An aspartate near the C terminus, lying on a strand close to two arginines, marks this site on ribonuclease VapC from Actinomycetes. Neighbouring helices add a patch of leucine and valine side chains. The binder is an antibody Fv.

Target: MRLVLDASVLIAWLDPEDAHHEQVLHALNGAAREEWAISSLTLAEVMTRAAADEERFAALGEAIADLELVVLPVDDGDAESLARLRSVSGLRMPDCCVLLTASAHGGRILSTDAQLVRRAGDLGLDARLP

Starting design: VH: QVQLQQSGPELVRPGASVKMSCKASGYTFNNGAIHWVKQRPGQALEWIGMILTVLGKATLNQKFRGKATLNVDKSSNTAYMQLSSLTSEDSAVYYCARKESYIRYWGQGTTLTVSS VL: DIQMTQSPASLSASVGETVTITCRASENVYNYLTWYQQKQGKSPQLLVYNANNLAEGVPSRFSGSGSGTQFSLKINSLQPEDFGGYFCQHFYNNLLTFGGGTKLEVK

A model of the two together, with the target as the first chain:
């Protein structure tokens, strides 16, 4: 079983002050035996929080590595799929990468973003709030 | 109004293949998934698989791998299911259904009879 | 895989009675449970989604309840048109699973 995370879930997991921290912690603890996966672009999105500070960047990278996430690539073969997902969903491209990861590599989506969850459901995917 | 119109009844011999259609109207075909469901007489519904219409990406019940193949034709707003290597166990009514967050719309069913 | 156990398989009742049909999941499915009605020879029709939300156009005598592993469909004051088949359904990890069904017959 695979759980596909978006940036909102990772940020909430890593930051105890995040408004969704407790909900995300509870949801992820209930999914501890599942494979946790993210798009490579989701990883880049999360890392952007510390991009201007090399010490924070390195520390964030280590914290993410300790989660042992499966990082799934987005390559040139995915361009048409992303365009179609963007056109139909109206979501921003980083969210379309979450949709692509779930549809191409399998898995259910966990996100704190209600719009992403609604649009993924409109497309027929399994997506849930924590 | 949203409608799913399925192709007519089929009478086929064992070992043959059959292709059924599910034509959608009254909504944007690129949204949602088309699910396929089998129901033998007097029995429960059995999920065959789904196809995400936006990408044409199919997910099958493991039981139906090698038996069923799902496709879409976006130009005609039609989903297709092909069943291969037919046996009497494949005689059933087959439904298509459209799912977004939940299933609101079902086709009327296609009756398949596999007989010598 | 999650198993859906529906009971009873068959139920006889009279017009005006109140009946309850149950559905049990082998694992926690939260509130991700849907109920359908299926008349003989017809395709299923949506009744309840997310355990307790009535679909548009469904009479208020229908109600769904439950969460986790135990769910019920209640029909108050049965009408002649309510006799037929009823199914629960779960969608998880892009897979659909159906309950075995309940046949509601006039006594």
């Amino acid at each position: 079983m695979r759980l596909v995370l978006d940036a909102s879930v990772l940020i909430a997991w890593l930051d105890p002050e995040d408004a969704h921290h407790e909900q995300v912690l509870h949801a992820l603890n209930g999914a501890a035996r599942e494979e946790w996966a993210i798009s490579s672009l989701t990883l880049a999105e999360v890392m952007t929080r510390a991009a201007a500070d090399e010490e924070r960047f390195a520390a964030l990278g280590e914290a993410i590595a300790d989660l042992e996430l499966v990082v799934l690539p987005v390559d040139d073969g995915d361009a048409e799929s992303l365009a179609r997902l963007r056109s139909v969903s109206g979501l921003r491209m980083p969210d379309c990468c979450v949709l692509l990861t779930a549809s191409a590599h399998g898995g259910r989506i966990l996100s704190t973003d209600a719009q992403l969850v609604r649009r993924a459901g409109d497309l027929g995917l399994d997506a849930r709030l924590p | 109004q949203v409608q799913l119109q399925q192709s007519g009844p089929e009478l086929v011999r064992p070992g043959a293949s059959v292709k059924m259609s599910c034509k959608a109207s009254g909504y944007t075909f690129n949204n949602g998934a088309i699910h396929w469901v089998k129901q033998r007489p007097g029995q429960a519904l059995e999920w065959i698989g789904m196809i995400l219409t936006v990408l044409g990406k199919a997910t099958l019940n493991q039981k139906f791998r090698g038996k069923a193949t799902l496709n879409v034709d976006k130009s005609s707003n039609t989903a297709y299911m092909q069943l291969s290597s037919l046996t009497s166990e494949d005689s059933a009514v087959y439904y298509c259904a459209r799912k977004e967050s939940y299933i609101r719309y079902w086709g009327q069913g296609t009756t398949l009879t596999v007989s010598s | 895989d999650i198993q859906m156990t529906q009971s009873p398989a068959s139920l006889s009742a009279s017009v005006g009675e109140t009946v309850t049909i149950t559905c049990r999941a082998s694992e926690n499915v939260y509130n991700y449970l849907t109920w359908y009605q299926q008349k003989q020879g017809k395709s299923p029709q949506l009744l309840v989604y997310n355990a307790n939300n009535l679909a548009e156009g469904v009479p208020s005598r229908f109600s769904g309840s439950g969460s986790g592993t135990q769910f019920s469909l209640k029909i108050n004051s049965l009408q002649p048109e309510d006799f037929g088949g009823y199914f629960c359904q779960h969608f998880y990890n892009n897979l659909l699973t159906f309950g075995g069904g309940t046949k509601l017959e006039v006594k």

Every structure and binding effect described here is computed, not measured. Binder residues carry the prefix H: (heavy) or L: (light) and are numbered sequentially along each chain; target residues have no prefix. Each variant is compared with the reference, the best design so far.

## Variant 1

The swaps are H:G32F, H:V54R and H:L55H. In the starting design, H:G32 forms a backbone hydrogen bond with D122, H:V54 packs against R84, V88 and L123, and H:L55 against S81 and L85. The variant is predicted to bind far less avidly than the reference, with no reliable pose. Polar groups probably suit this largely hydrophobic patch poorly, and arginine may repel R84.

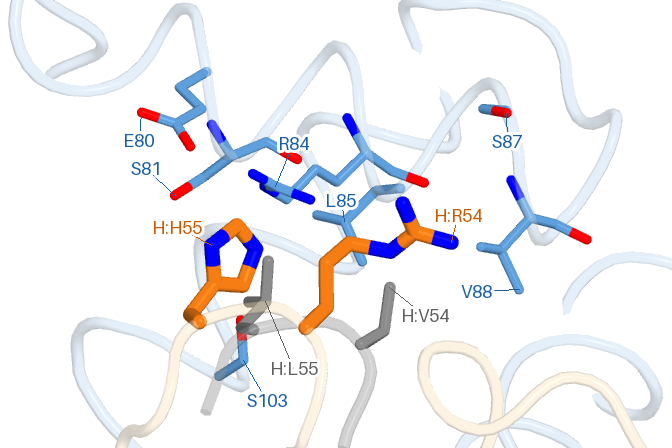
H:V54R and H:L55H overlaid on the reference pose near R84, L85 and V88, with old side chains gray, new ones orange and target residues blue. These views use one predicted model apiece and draw its polar contacts as dashes; some don't hold up in repeat predictions, and the text doesn't count them.

## Variant 2

H:G32K accompanies L:N94I, which replaces an asparagine that hydrogen-bonds to the backbone of G107 and D126. Modelled binding is much worse, and no dependable pose emerges. Isoleucine cannot make those bonds, and lysine may crowd the glycine's backbone contact with D122; either could contribute.

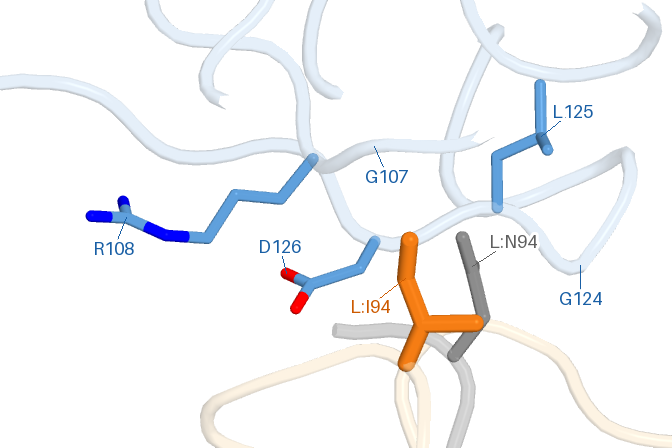
L:N94I overlaid on the reference pose near G107, L125 and D126.

## Variant 3

L:Y92K replaces a tyrosine that packs against and hydrogen-bonds to R108, while L:N94V removes the amide bonded to G107 and D126. The predicted outlook is neutral. L:K92 sits near the like-charged R108, and L:V94 rests on L125. New packing may offset the lost bonds, so the asparagine appears dispensable here. The reference stays.

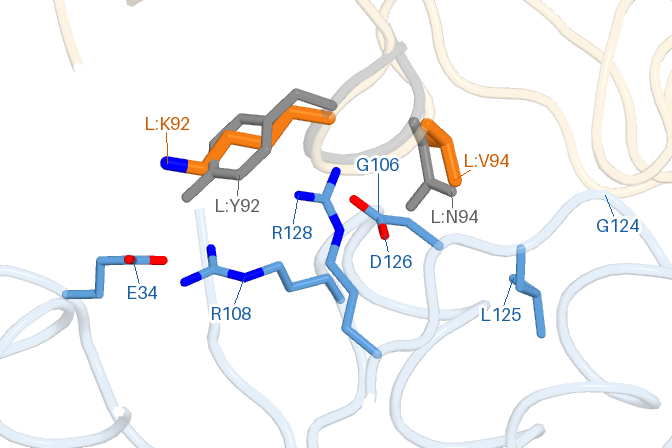
L:N94V and L:Y92K near R108, L125 and D126.

## Variant 4

H:L52Y alters a leucine lying against G124 and L125, and H:K57R a lysine bonded to the S103 backbone. Here the swaps sharply lower predicted binding, leaving the pose uncertain. Both residues grow, so crowding is plausible.

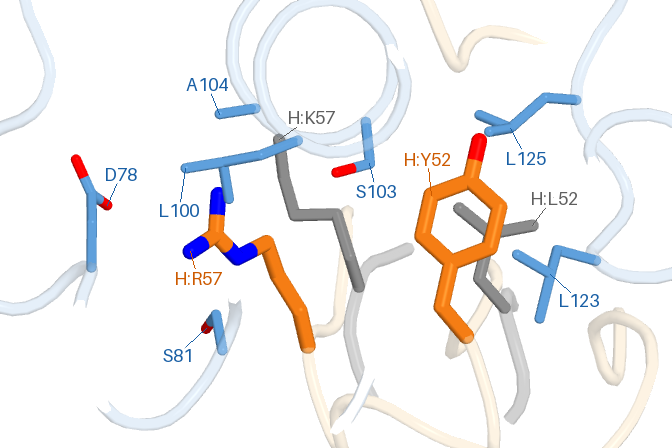
H:L52Y and H:K57R near S103, A104 and L125.

## Variant 5

This variant combines L:Y32D and L:N93W. L:Y32 packs against and hydrogen-bonds to R128; L:N93 touches M1 and bonds through its backbone to D126. The variant is expected to bind about as well as the reference, which is retained. L:D32 forms salt bridges with R108 and R128, while L:W93 keeps the D126 bond and covers A102, S103, G106 and G107. Lost light-chain hydrogen bonds to G107, R108 and R128 may cancel these gains.

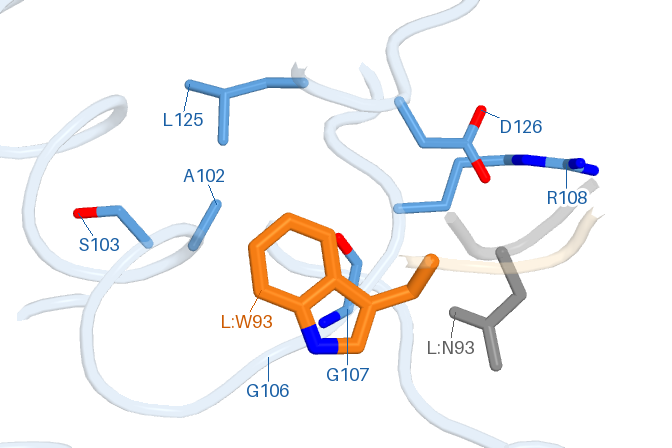
L:N93W near A102, S103, G106 and G107.

## Variant 6

H:E100S removes a glutamate that packs against D122 despite their like charges, and L:N94R replaces the amide bonded to G107 and D126. The variant binds far worse in the model and lacks a trustworthy pose. Any charge relief may be outweighed by lost packing or by arginine's bulk against the target backbone.

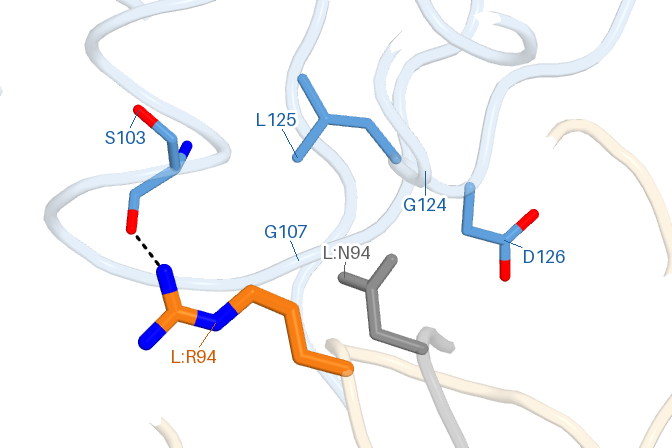
L:N94R near G107, G124, L125 and D126.

## Variant 7

H:V54I enlarges the valine on R84, V88 and L123. L:F91W enlarges a phenylalanine that packs against D126 and bonds through its backbone to R128. The computed outlook is negative. H:I54 keeps the same partners, and L:W91 keeps D126 but loses the R128 bond. Contacts with G124, D122 and R108 also go, although others form, suggesting that the added bulk shifts the interface.

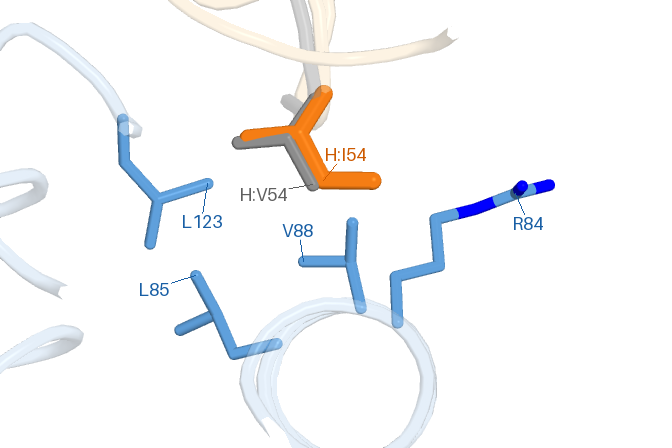
H:V54I among R84, L85, V88 and L123.

## Variant 8

H:G32E and L:N93A change residues whose backbones bond to D122 and D126, respectively; L:N93 also touches M1. Here the swaps greatly reduce expected binding, and the pose is unresolved. Glutamate could repel D122, but phenylalanine and lysine also appear in poor variants, so lack of room is the simpler inference.

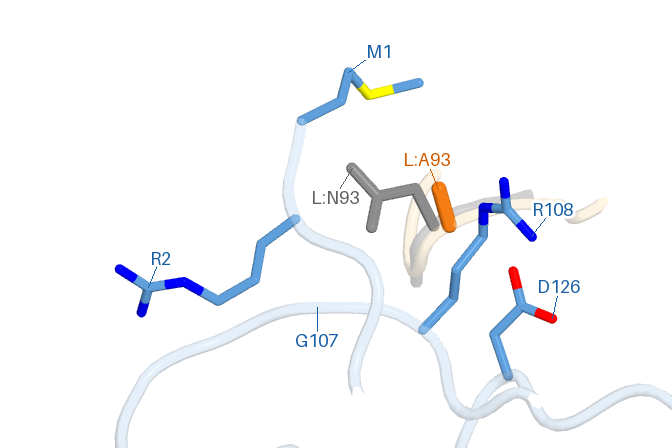
L:N93A overlaid on the reference pose near M1, R108 and D126.

## Variant 9

H:N30V changes a contact with V88, and H:L55W a contact with S81 and L85. The variant is predicted to bind far less avidly, with no credible pose. Like histidine earlier, tryptophan may fit the helix surface less well than leucine, although neither swap is tested alone.

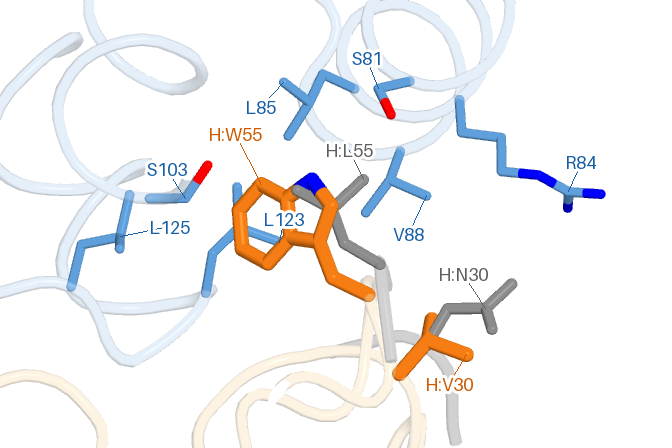
H:L55W and H:N30V near S81, L85 and V88.

## Variant 10

H:M50D replaces a methionine that only grazes G124, and L:Y92R the tyrosine on R108. Predicted binding is much worse, without a settled pose. Arginine could repel R108, but lysine is tolerated at that position, so the cost of enclosing an aspartate at H:50 may matter more.

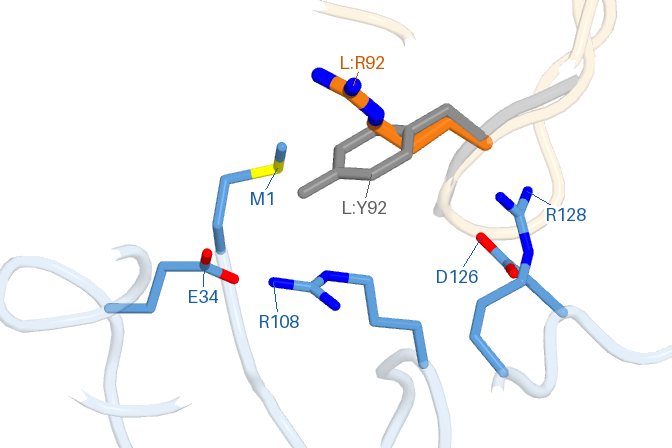
L:Y92R overlaid on the reference pose near E34, R108 and R128.

## Variant 11

H:L52Q, H:V54Y and H:E100G alter side chains that rest on G124 and L125, on R84, V88 and L123, and on D122, respectively. The modelled outlook is strongly negative, and no reliable pose results. Added polarity, added bulk and a missing side chain could each disrupt the heavy chain's fit.

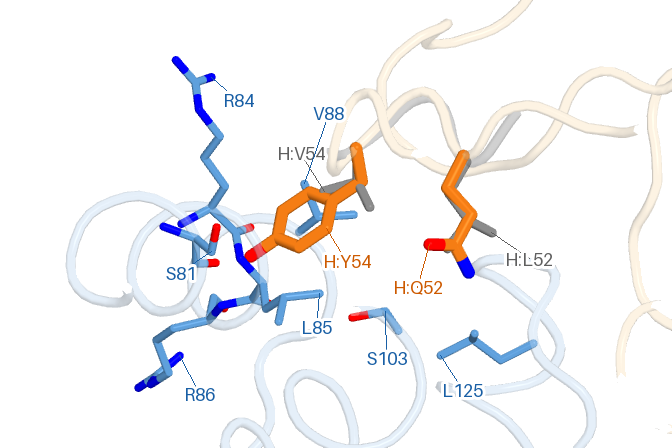
H:V54Y and H:L52Q overlaid on the reference pose near R84, V88 and L125.

## Variant 12

H:F29W changes a residue with no persistent target contact, and H:S101N one whose backbone bonds to that of G121. Here the swaps raise predicted binding, and the variant becomes the reference. H:W29 still makes no lasting contact, while H:N101 trades the bond for packing against G121. These contacts do not explain the gain.

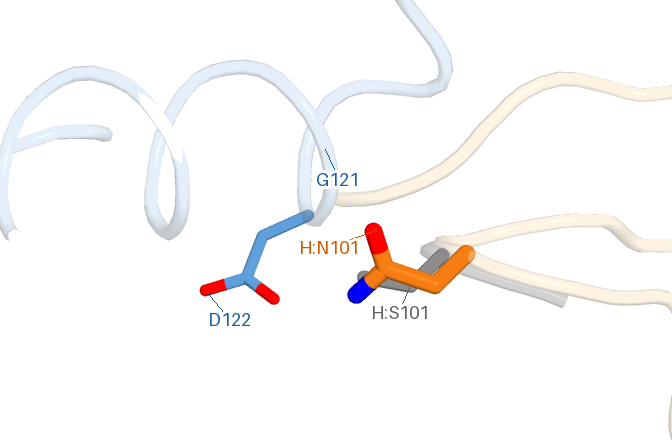
H:S101N beside G121 and D122.

## Variant 13

H:N101S reverts the residue packed against G121 and comes with L:Y92I and L:N93Y. In the reference, L:Y92 touches M1 and R108 and hydrogen-bonds to the latter; L:N93 touches M1 and bonds through its backbone to D126. The variant is predicted to bind more avidly, and all three swaps carry forward. H:S101 regains its G121 bond, and L:I92 still packs against R108. L:Y93 spreads across M1, R2, E34, G107 and R108 and hydrogen-bonds to E34. This broad coverage plausibly helps, though it is not isolated from the other swaps.

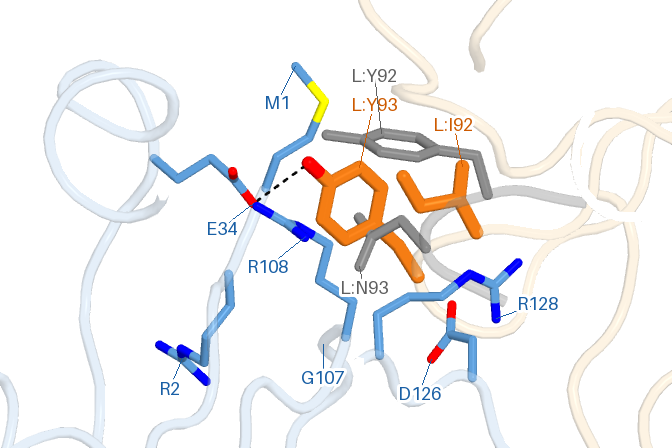
L:N93Y and L:Y92I near M1, R2, E34 and R108.

## Variant 14

H:I34F changes a residue without stable target contact. L:Y32S shortens a tyrosine that now lies against R108, D126 and R128 and hydrogen-bonds to R108. The variant binds better in the model and becomes the reference. H:F34 remains out of steady contact, and L:S32 only brushes R128. However, H:W29 now packs against R119 and D122 and bonds to the D122 backbone, while H:G32 loses its bond there. The gain may therefore be indirect, arising from a repositioned heavy-chain loop.

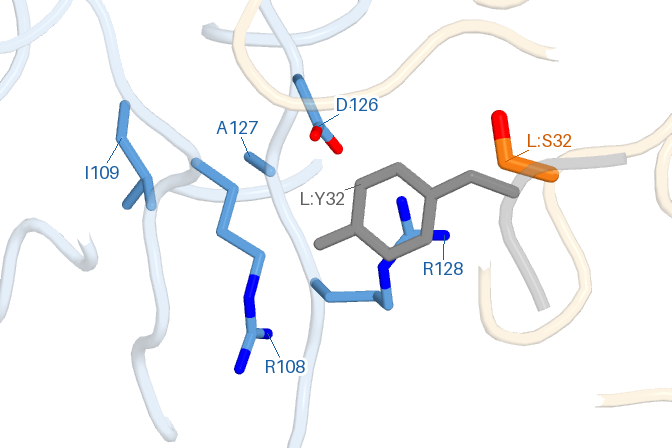
L:Y32S near R108, D126 and R128.

## Variant 15

L:Y30L replaces a tyrosine that packs against R108 and R128 and hydrogen-bonds to R108. L:N94R replaces the amide now bonded to the backbone of A102 and D126. The predicted outlook is strongly negative, with no dependable pose, so the reference stands. Leucine lacks the ring and hydroxyl that suit the arginines, and L:R94 may again be too large.

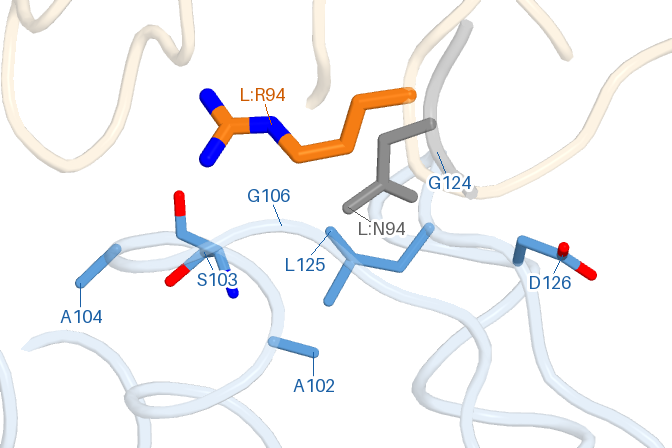
L:N94R overlaid on the reference pose near A102, L125 and D126.

## What the predictions favor

The best design is variant 14, which carries H:F29W, H:I34F, L:Y32S, L:Y92I and L:N93Y. It is predicted to bind far better than the start, with a confidently modelled interface.

Final design: VH: QVQLQQSGPELVRPGASVKMSCKASGYTWNNGAFHWVKQRPGQALEWIGMILTVLGKATLNQKFRGKATLNVDKSSNTAYMQLSSLTSEDSAVYYCARKESYIRYWGQGTTLTVSS VL: DIQMTQSPASLSASVGETVTITCRASENVYNSLTWYQQKQGKSPQLLVYNANNLAEGVPSRFSGSGSGTQFSLKINSLQPEDFGGYFCQHFIYNLLTFGGGTKLEVK

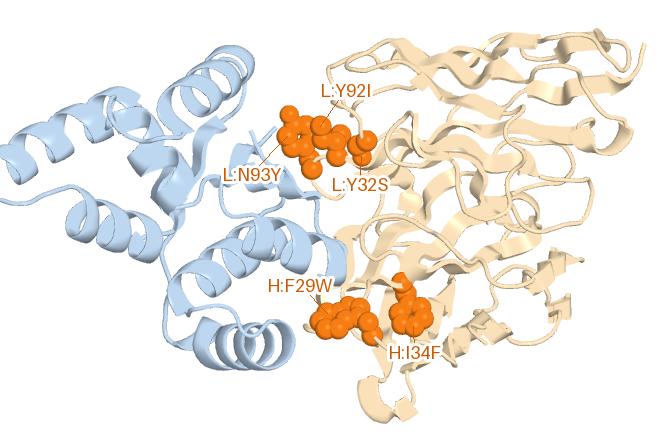
The whole final complex, with the target pale blue, the binder pale orange and side chains that differ from the start shown as orange spheres.

On the heavy chain, the predictions favor compact aliphatic side chains, H:L52, H:V54 and H:L55, against L85, V88, L123 and L125. They also favor tryptophan at H:29 over R119 and D122, glycine at H:32, and retention of H:E100 despite its charge. H:S101 supplies a backbone bond to G121.

On the light chain, the favored arrangement places L:F91 against D126, L:Y30 across R108 and R128, L:I92 on R108, and L:Y93 within hydrogen-bonding reach of E34. A small residue suffices at L:32, where salt bridges bring no net predicted gain in the variant tested. L:94 suits a compact side chain, with asparagine bonding to the target backbone and valine tolerated.

Because every variant combines swaps, these preferences remain inferences. The changes to avoid are those that recur in variants predicted to fare poorly: a side chain at H:32, larger or polar residues at H:52, H:54 and H:55, a shortened H:100, and arginine at L:94.